User: A tyrosine sits on a helix of my target, a LysR family transcriptional regulator from Pseudomonadota, possibly just one domain of it. How does my nanobody meet that surface?

Target: MKPGESATETVLVDRERTIGFMGEAGRVYSTPSMVSDVEYACLRLIQKHLPEGQSSVGGHVAVDHLAPTPLGARVRISVTVTAVDGRRVTLDARVHDAIELVGSGTHVRHVVDIARQIRRIEDKSRRLAEGDV

Starting nanobody: QVQLVESGGGSVQPGESLRLSCQASGRTSSLNGMAWYRQAPGKQRELVARIAKGNRITYGDSAWGRFTISRDNTRNTVYLQMTSLNVEDTAVYYCNGDNFYPGSPLPGTEYWGRGTQVTVSS

Advisor: Every structure and binding change here comes from a computer's assessment of predicted interfaces, with nothing measured. Numbering runs sequentially along each chain, without an antibody scheme.

That tyrosine is the target's Y40, met by the binder's N32, R50, F100 and P102. The binder's CDR3 extends across neighbouring helices and strands, while its CDR2 lies along the target's E9 to R17. From the framework, L47 touches target R44, and W64 touches target T10 and R74. This starting sequence is our working design until a variant beats it.

User: Where does the I57V variant stand relative to the working design?

Advisor: About level in predicted binding, so the swap is not kept. This CDR2 residue hydrogen-bonds to target R17 through its backbone, and valine does the same, which suggests the lost methyl group matters little. Elsewhere, binder R56 gains contact with target R17, and binder P105 a backbone hydrogen bond to target Q117, without a clear benefit.

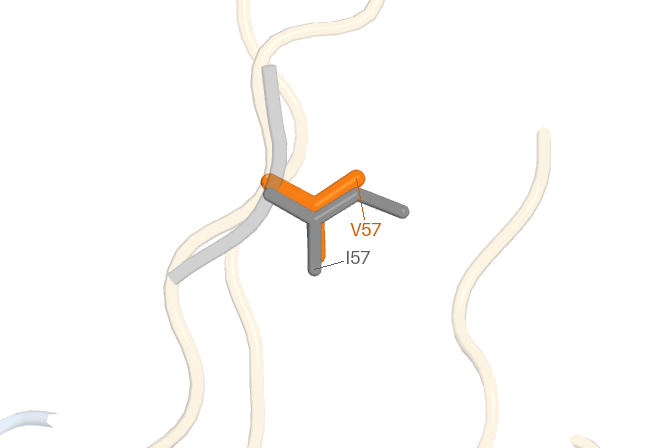
Binder swap I57V, with no target residue near enough to draw; close-ups show old side chains in gray, new ones in orange and target residues in blue. The close-ups each come from a single predicted structure, whose polar contacts are dashed; the description keeps to bonds found in a majority of the models.

User: Say whether P102G raises binding.

Advisor: It doesn't; predicted binding falls sharply. In CDR3, P102 rests against target E39, Y40 and L43, and its backbone hydrogen-bonds to target R109. The glycine variant has no reliable placement on the target. Removing the ring probably costs both nonpolar contact and loop rigidity.

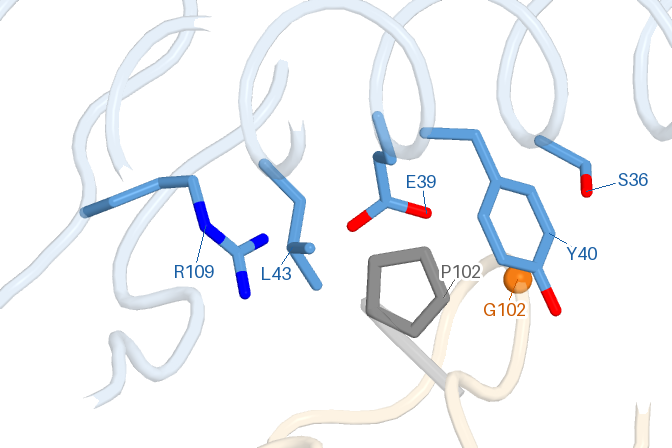
P102G laid onto the earlier pose, with target S36, E39, Y40, L43 and R109.

User: Does P102E reduce affinity?

Advisor: Yes, predicted affinity drops steeply, and the binding geometry is again uncertain. Glutamate might pair with target R109, but it also brings negative charge toward target E39 and a partly nonpolar patch. Like glycine, it lacks proline's backbone restraint, which may be the shared problem.

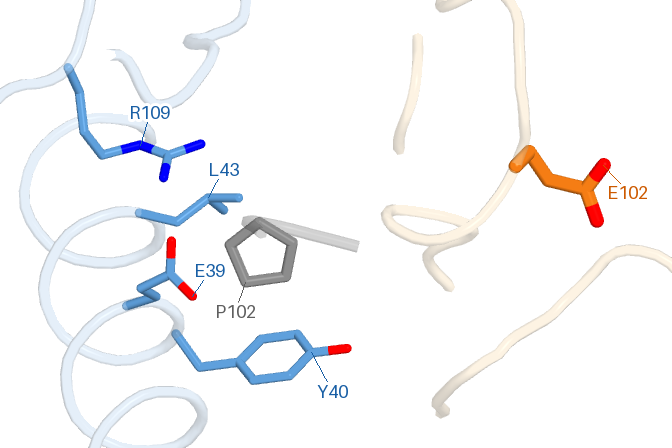
P102E laid onto the earlier pose, near target E39, Y40, L43 and R109.

User: How does P107S compare with the working design?

Advisor: It is predicted to fall far behind. Binder P107, further along CDR3, nestles among target V57, V112, I114 and Q117. With serine, the complex cannot be modelled dependably. A flexible, polar residue seems a poor substitute for a rigid ring in these mostly hydrophobic surroundings.

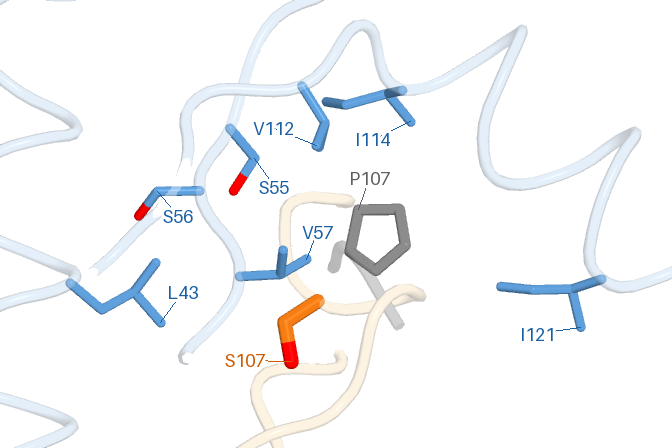
P107S among target L43, S55, S56, V57, V112, I114 and I121.

User: Does I57Y improve binding?

Advisor: No, it is expected to weaken it greatly. Isoleucine's backbone bond to target R17 could in principle survive the swap, yet no trustworthy arrangement emerges. Since valine is tolerated, the aromatic ring may be too bulky, or the backbone may prefer a beta-branched residue.

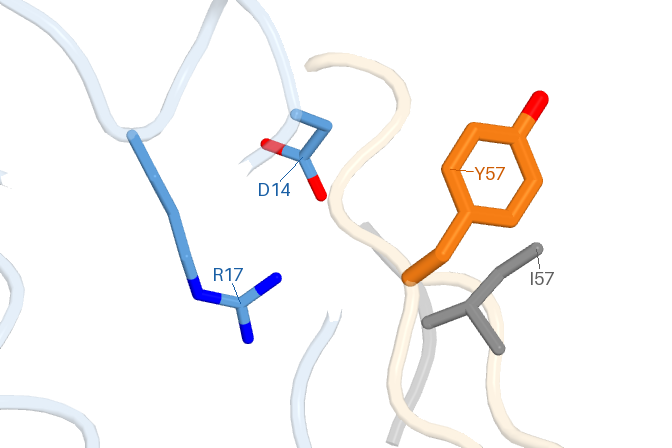
I57Y beside target D14 and R17.

User: Does R50M cost affinity?

Advisor: Yes, a great deal in the prediction. Binder R50, in CDR2, leans on target Y40 while lying near the like charge of target R44. Methionine would remove that repulsion, but the variant finds no convincing fit. Arginine's flat, charged end can interact well with aromatic rings, and that may outweigh the repulsion.

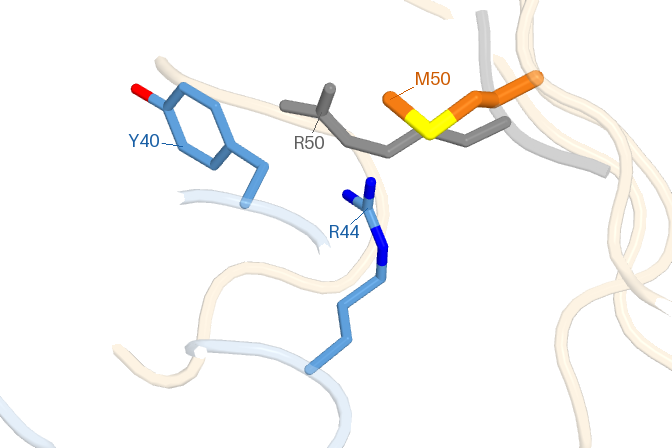
R50M with target Y40 and R44.

User: Where does P102L/P107L stand?

Advisor: Far behind the working design, as modelled. The binder's prolines cover the target's Y40 patch and V57 patch respectively, and with leucines the placement becomes unreliable. Neither swap can be blamed separately, but hydrophobicity alone appears not to replace the shape and stiffness of the pair.

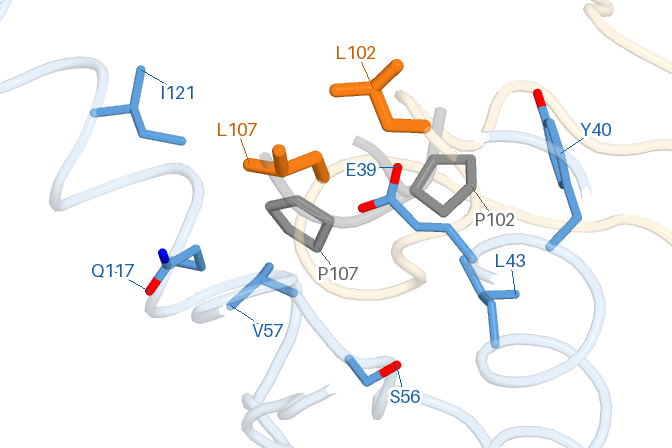
P102L/P107L laid onto the earlier pose, with target E39, Y40, L43, S56, V57, Q117 and I121.

User: Say whether G108L strengthens binding.

Advisor: It doesn't; the computed loss is large. Binder G108, in CDR3, makes a backbone hydrogen bond to target S55, while the leucine variant yields no credible complex. Glycine may permit a close approach or a backbone turn that leucine cannot manage.

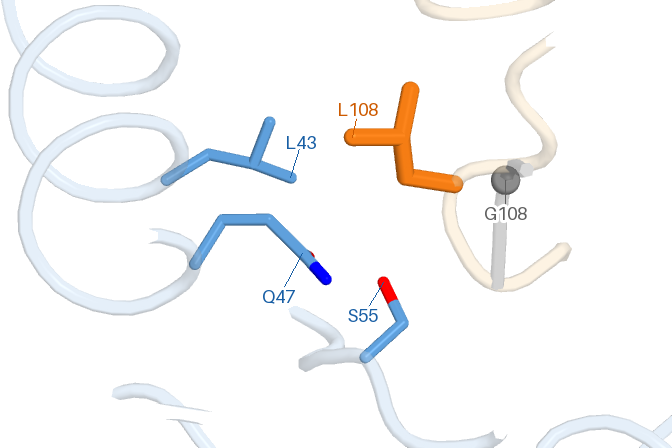
G108L near target L43, Q47 and S55.

User: Does R56G lower affinity?

Advisor: No, predicted affinity increases, and this becomes the working design. Binder R56, in CDR2, forms a salt bridge with target D37 but sits near the positive target R17. Glycine gives up both interactions and hydrogen-bonds through its backbone to target E16.

Its neighbours gain too: binder N55 makes a backbone bond to target E16, and binder I57 pairs backbone to backbone with target L12 and adds a backbone bond to target D14. Binder N32 loses its bond to target Y40. Removing a long, charged side chain plausibly lets CDR2 settle closer to the target's strand and loop.

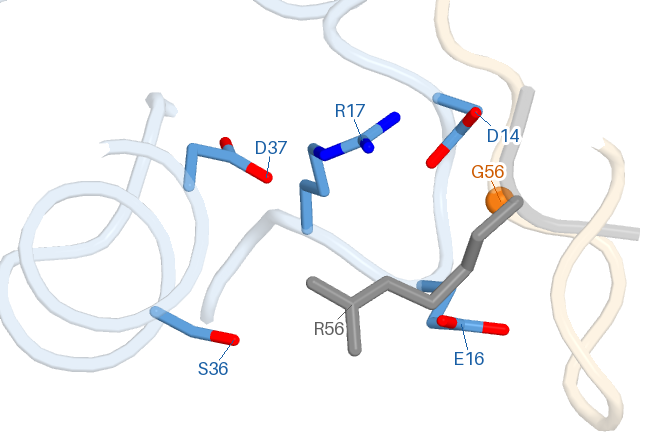
R56G with target D14, E16, R17, S36 and D37.

User: How does G56R/I57K compare with that new working design?

Advisor: It is predicted to fall behind, so G56 and I57 stay. Arginine regains the salt bridge to target D37 and touches target E16 and R17, with the charge repulsion back as well. Binder K57 keeps the backbone bond to target R17, but those to L12 and D14 disappear, as do the bonds from binder positions 55 and 56 to target E16. This fits a preference for close backbone contact, though lysine's own share is not isolated.

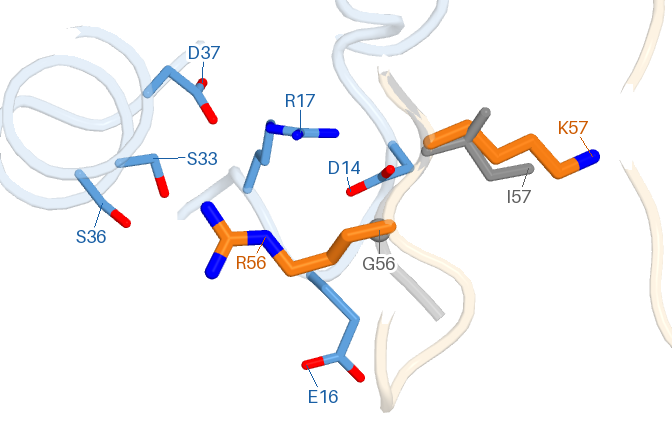
G56R/I57K with target D14, E16, R17, S33, S36 and D37.

User: Does E110H raise binding?

Advisor: No, it lowers it in the prediction. Binder E110, in CDR3, only grazes target Q47, and histidine makes no lasting contact. Binder Q44 gains a hydrogen bond to the backbone of target K48, but binder F100 loses contact with target Q47, and binder P105 its backbone bond to target Q117. Glutamate may therefore help indirectly, by positioning the loop.

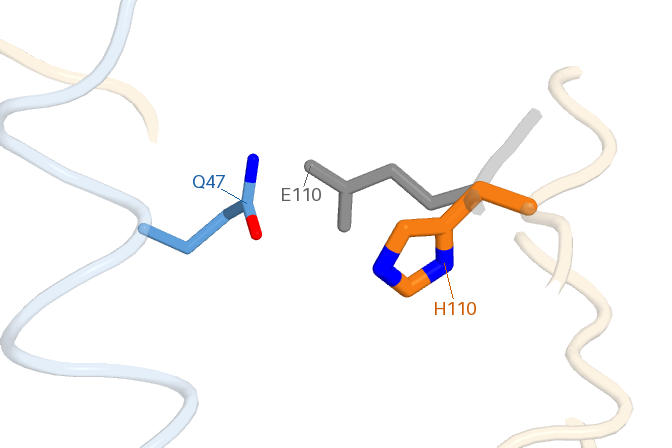
E110H beside target Q47.

User: Does G103V/E110S reduce affinity?

Advisor: Yes, the modelled drop is severe, leaving the binding geometry unresolved. In the working design, binder G103 just brushes target E39, and binder E110 target Q47. Such faint contacts don't explain the loss. Valine might distort the turn after P102, or serine might remove support for CDR3, but this variant cannot separate the two.

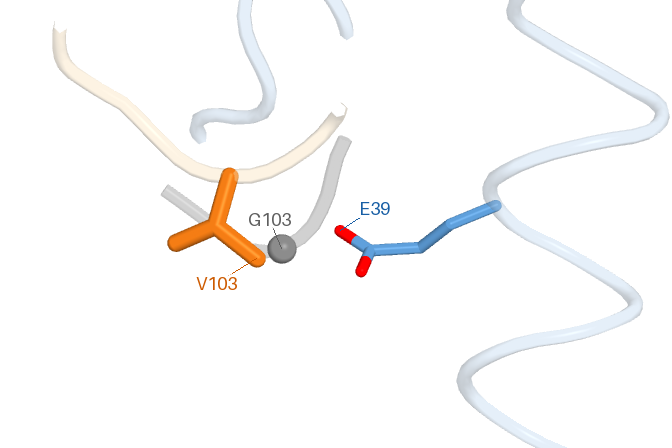
The G103V swap beside target E39.

User: Where does Y101S stand against the working design?

Advisor: Ahead in predicted binding, so it joins R56G in the working design. Both tyrosine and serine at this CDR3 position make only glancing contact with target Y40, so the contacts don't explain the gain. A smaller residue between the binder's F100 and P102 might ease the loop's fit.

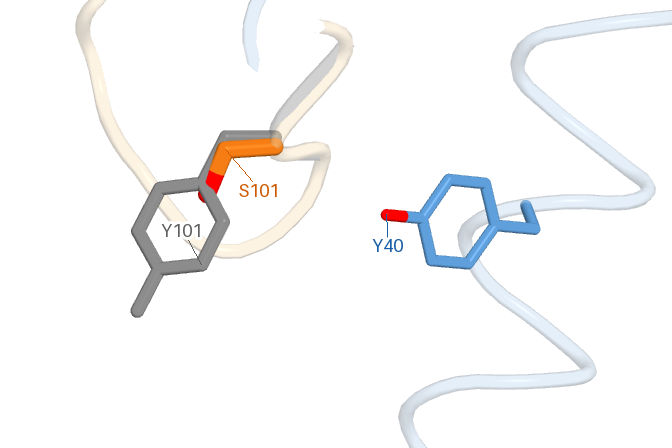
Y101S beside target Y40.

User: Say whether R50E improves binding.

Advisor: It doesn't; binding is predicted to be much weaker. Glutamate could in principle turn the repulsion from target R44 into attraction, but the variant cannot be placed with confidence. Taken with methionine, this suggests that arginine's fit against target Y40, or its support of the binder's own structure, matters more than the nearby charge.

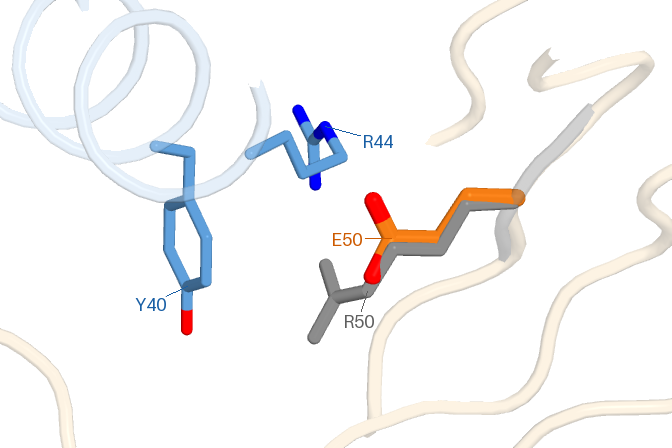
R50E laid onto the earlier pose, with target Y40 and R44.

User: Does F100I weaken binding?

Advisor: No, predicted affinity seems steady, and the working design keeps F100. Isoleucine preserves this CDR3 residue's backbone bond to target Y40 and its contact with target L43, but no longer reaches target Q47. Binder P102 also loses contact with target L43, while binder I57 gains contact with target L12 and binder Q44 bonds to the backbone of target K48. These changes may offset one another, and an aromatic ring appears optional here.

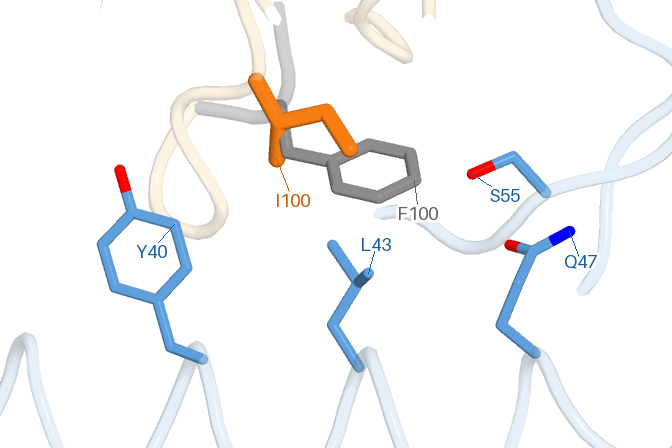
F100I with target Y40, L43, Q47 and S55.

User: How does P105L/L106M compare?

Advisor: It comes out ahead in the prediction, and both CDR3 swaps enter the working design. Binder L105 keeps proline's backbone bond to target Q117 and adds contact with target V57. Binder M106 lies against target I121 as leucine does, while binder P107 loses contact with target V112. Fuller coverage of this hydrophobic patch is a plausible reason, but neither swap is tested alone, so the credit belongs to the pair.

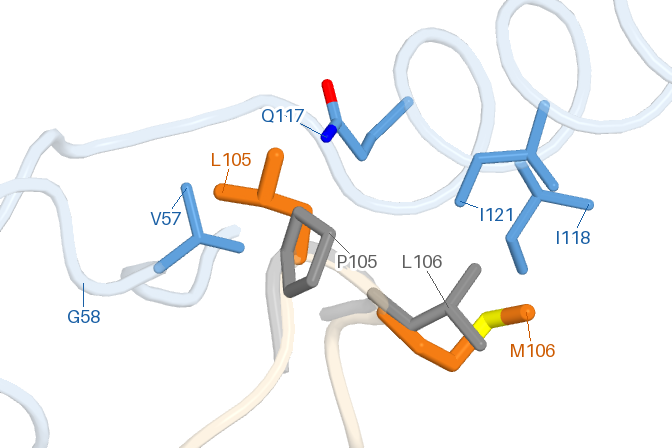
P105L/L106M with target V57, G58, Q117, I118 and I121.

User: Does G56A increase binding?

Advisor: It doesn't; computed binding is about flat, so G56 stays. Alanine trades glycine's backbone bond to target E16 for a close contact with the same residue. Given arginine's poorer showing, the position seems to suit a small side chain without strictly needing glycine.

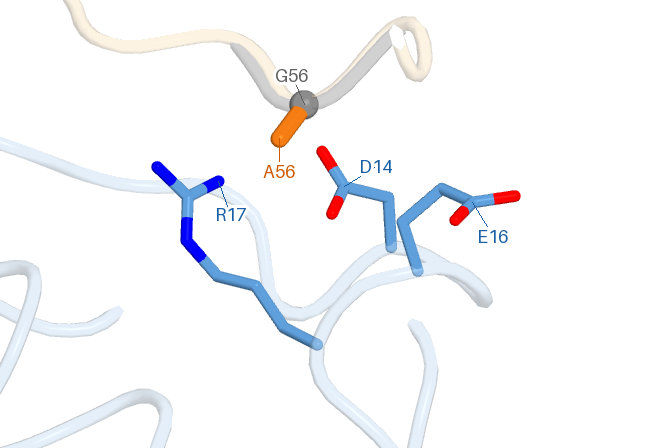
G56A near target D14, E16 and R17.

User: Which design is best overall?

Advisor: The one carrying R56G/Y101S/P105L/L106M. It is predicted to bind far better than the start, with a confidently modelled interface.

Final nanobody: QVQLVESGGGSVQPGESLRLSCQASGRTSSLNGMAWYRQAPGKQRELVARIAKGNGITYGDSAWGRFTISRDNTRNTVYLQMTSLNVEDTAVYYCNGDNFSPGSLMPGTEYWGRGTQVTVSS

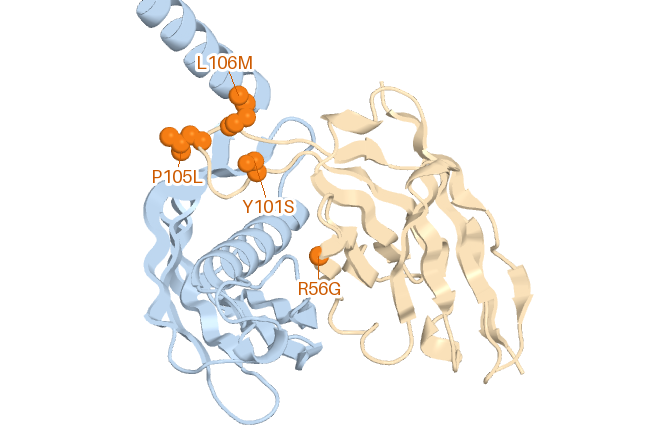
The whole final complex, with the target in pale blue, the binder in pale orange and side chains that differ from the start as orange spheres.

User: What does this target want from a binder?

Advisor: Around the target's Y40 and L43, the predictions favor binder R50, P102 and a hydrophobic residue at 100, either phenylalanine or isoleucine. Serine is preferred to tyrosine at 101. Over the target's V57, I114, Q117 and I121, they favor binder P107 together with the nonpolar L105/M106 pair.

Along the target's T10 to R17, they favor close backbone hydrogen bonding from CDR2, with glycine or alanine at binder position 56 and isoleucine or valine at 57. Binder T58, Y59, L47 and W64 also contact the target, though their alternatives are untested.

The predictions argue against replacing binder P102 or P107, adding bulk at 56 or 108, putting tyrosine at 57, or trading away R50 to relieve its charge repulsion. Binder G103 and E110 are also best left alone on this evidence, since variants that alter them lose predicted binding despite how lightly they touch the target.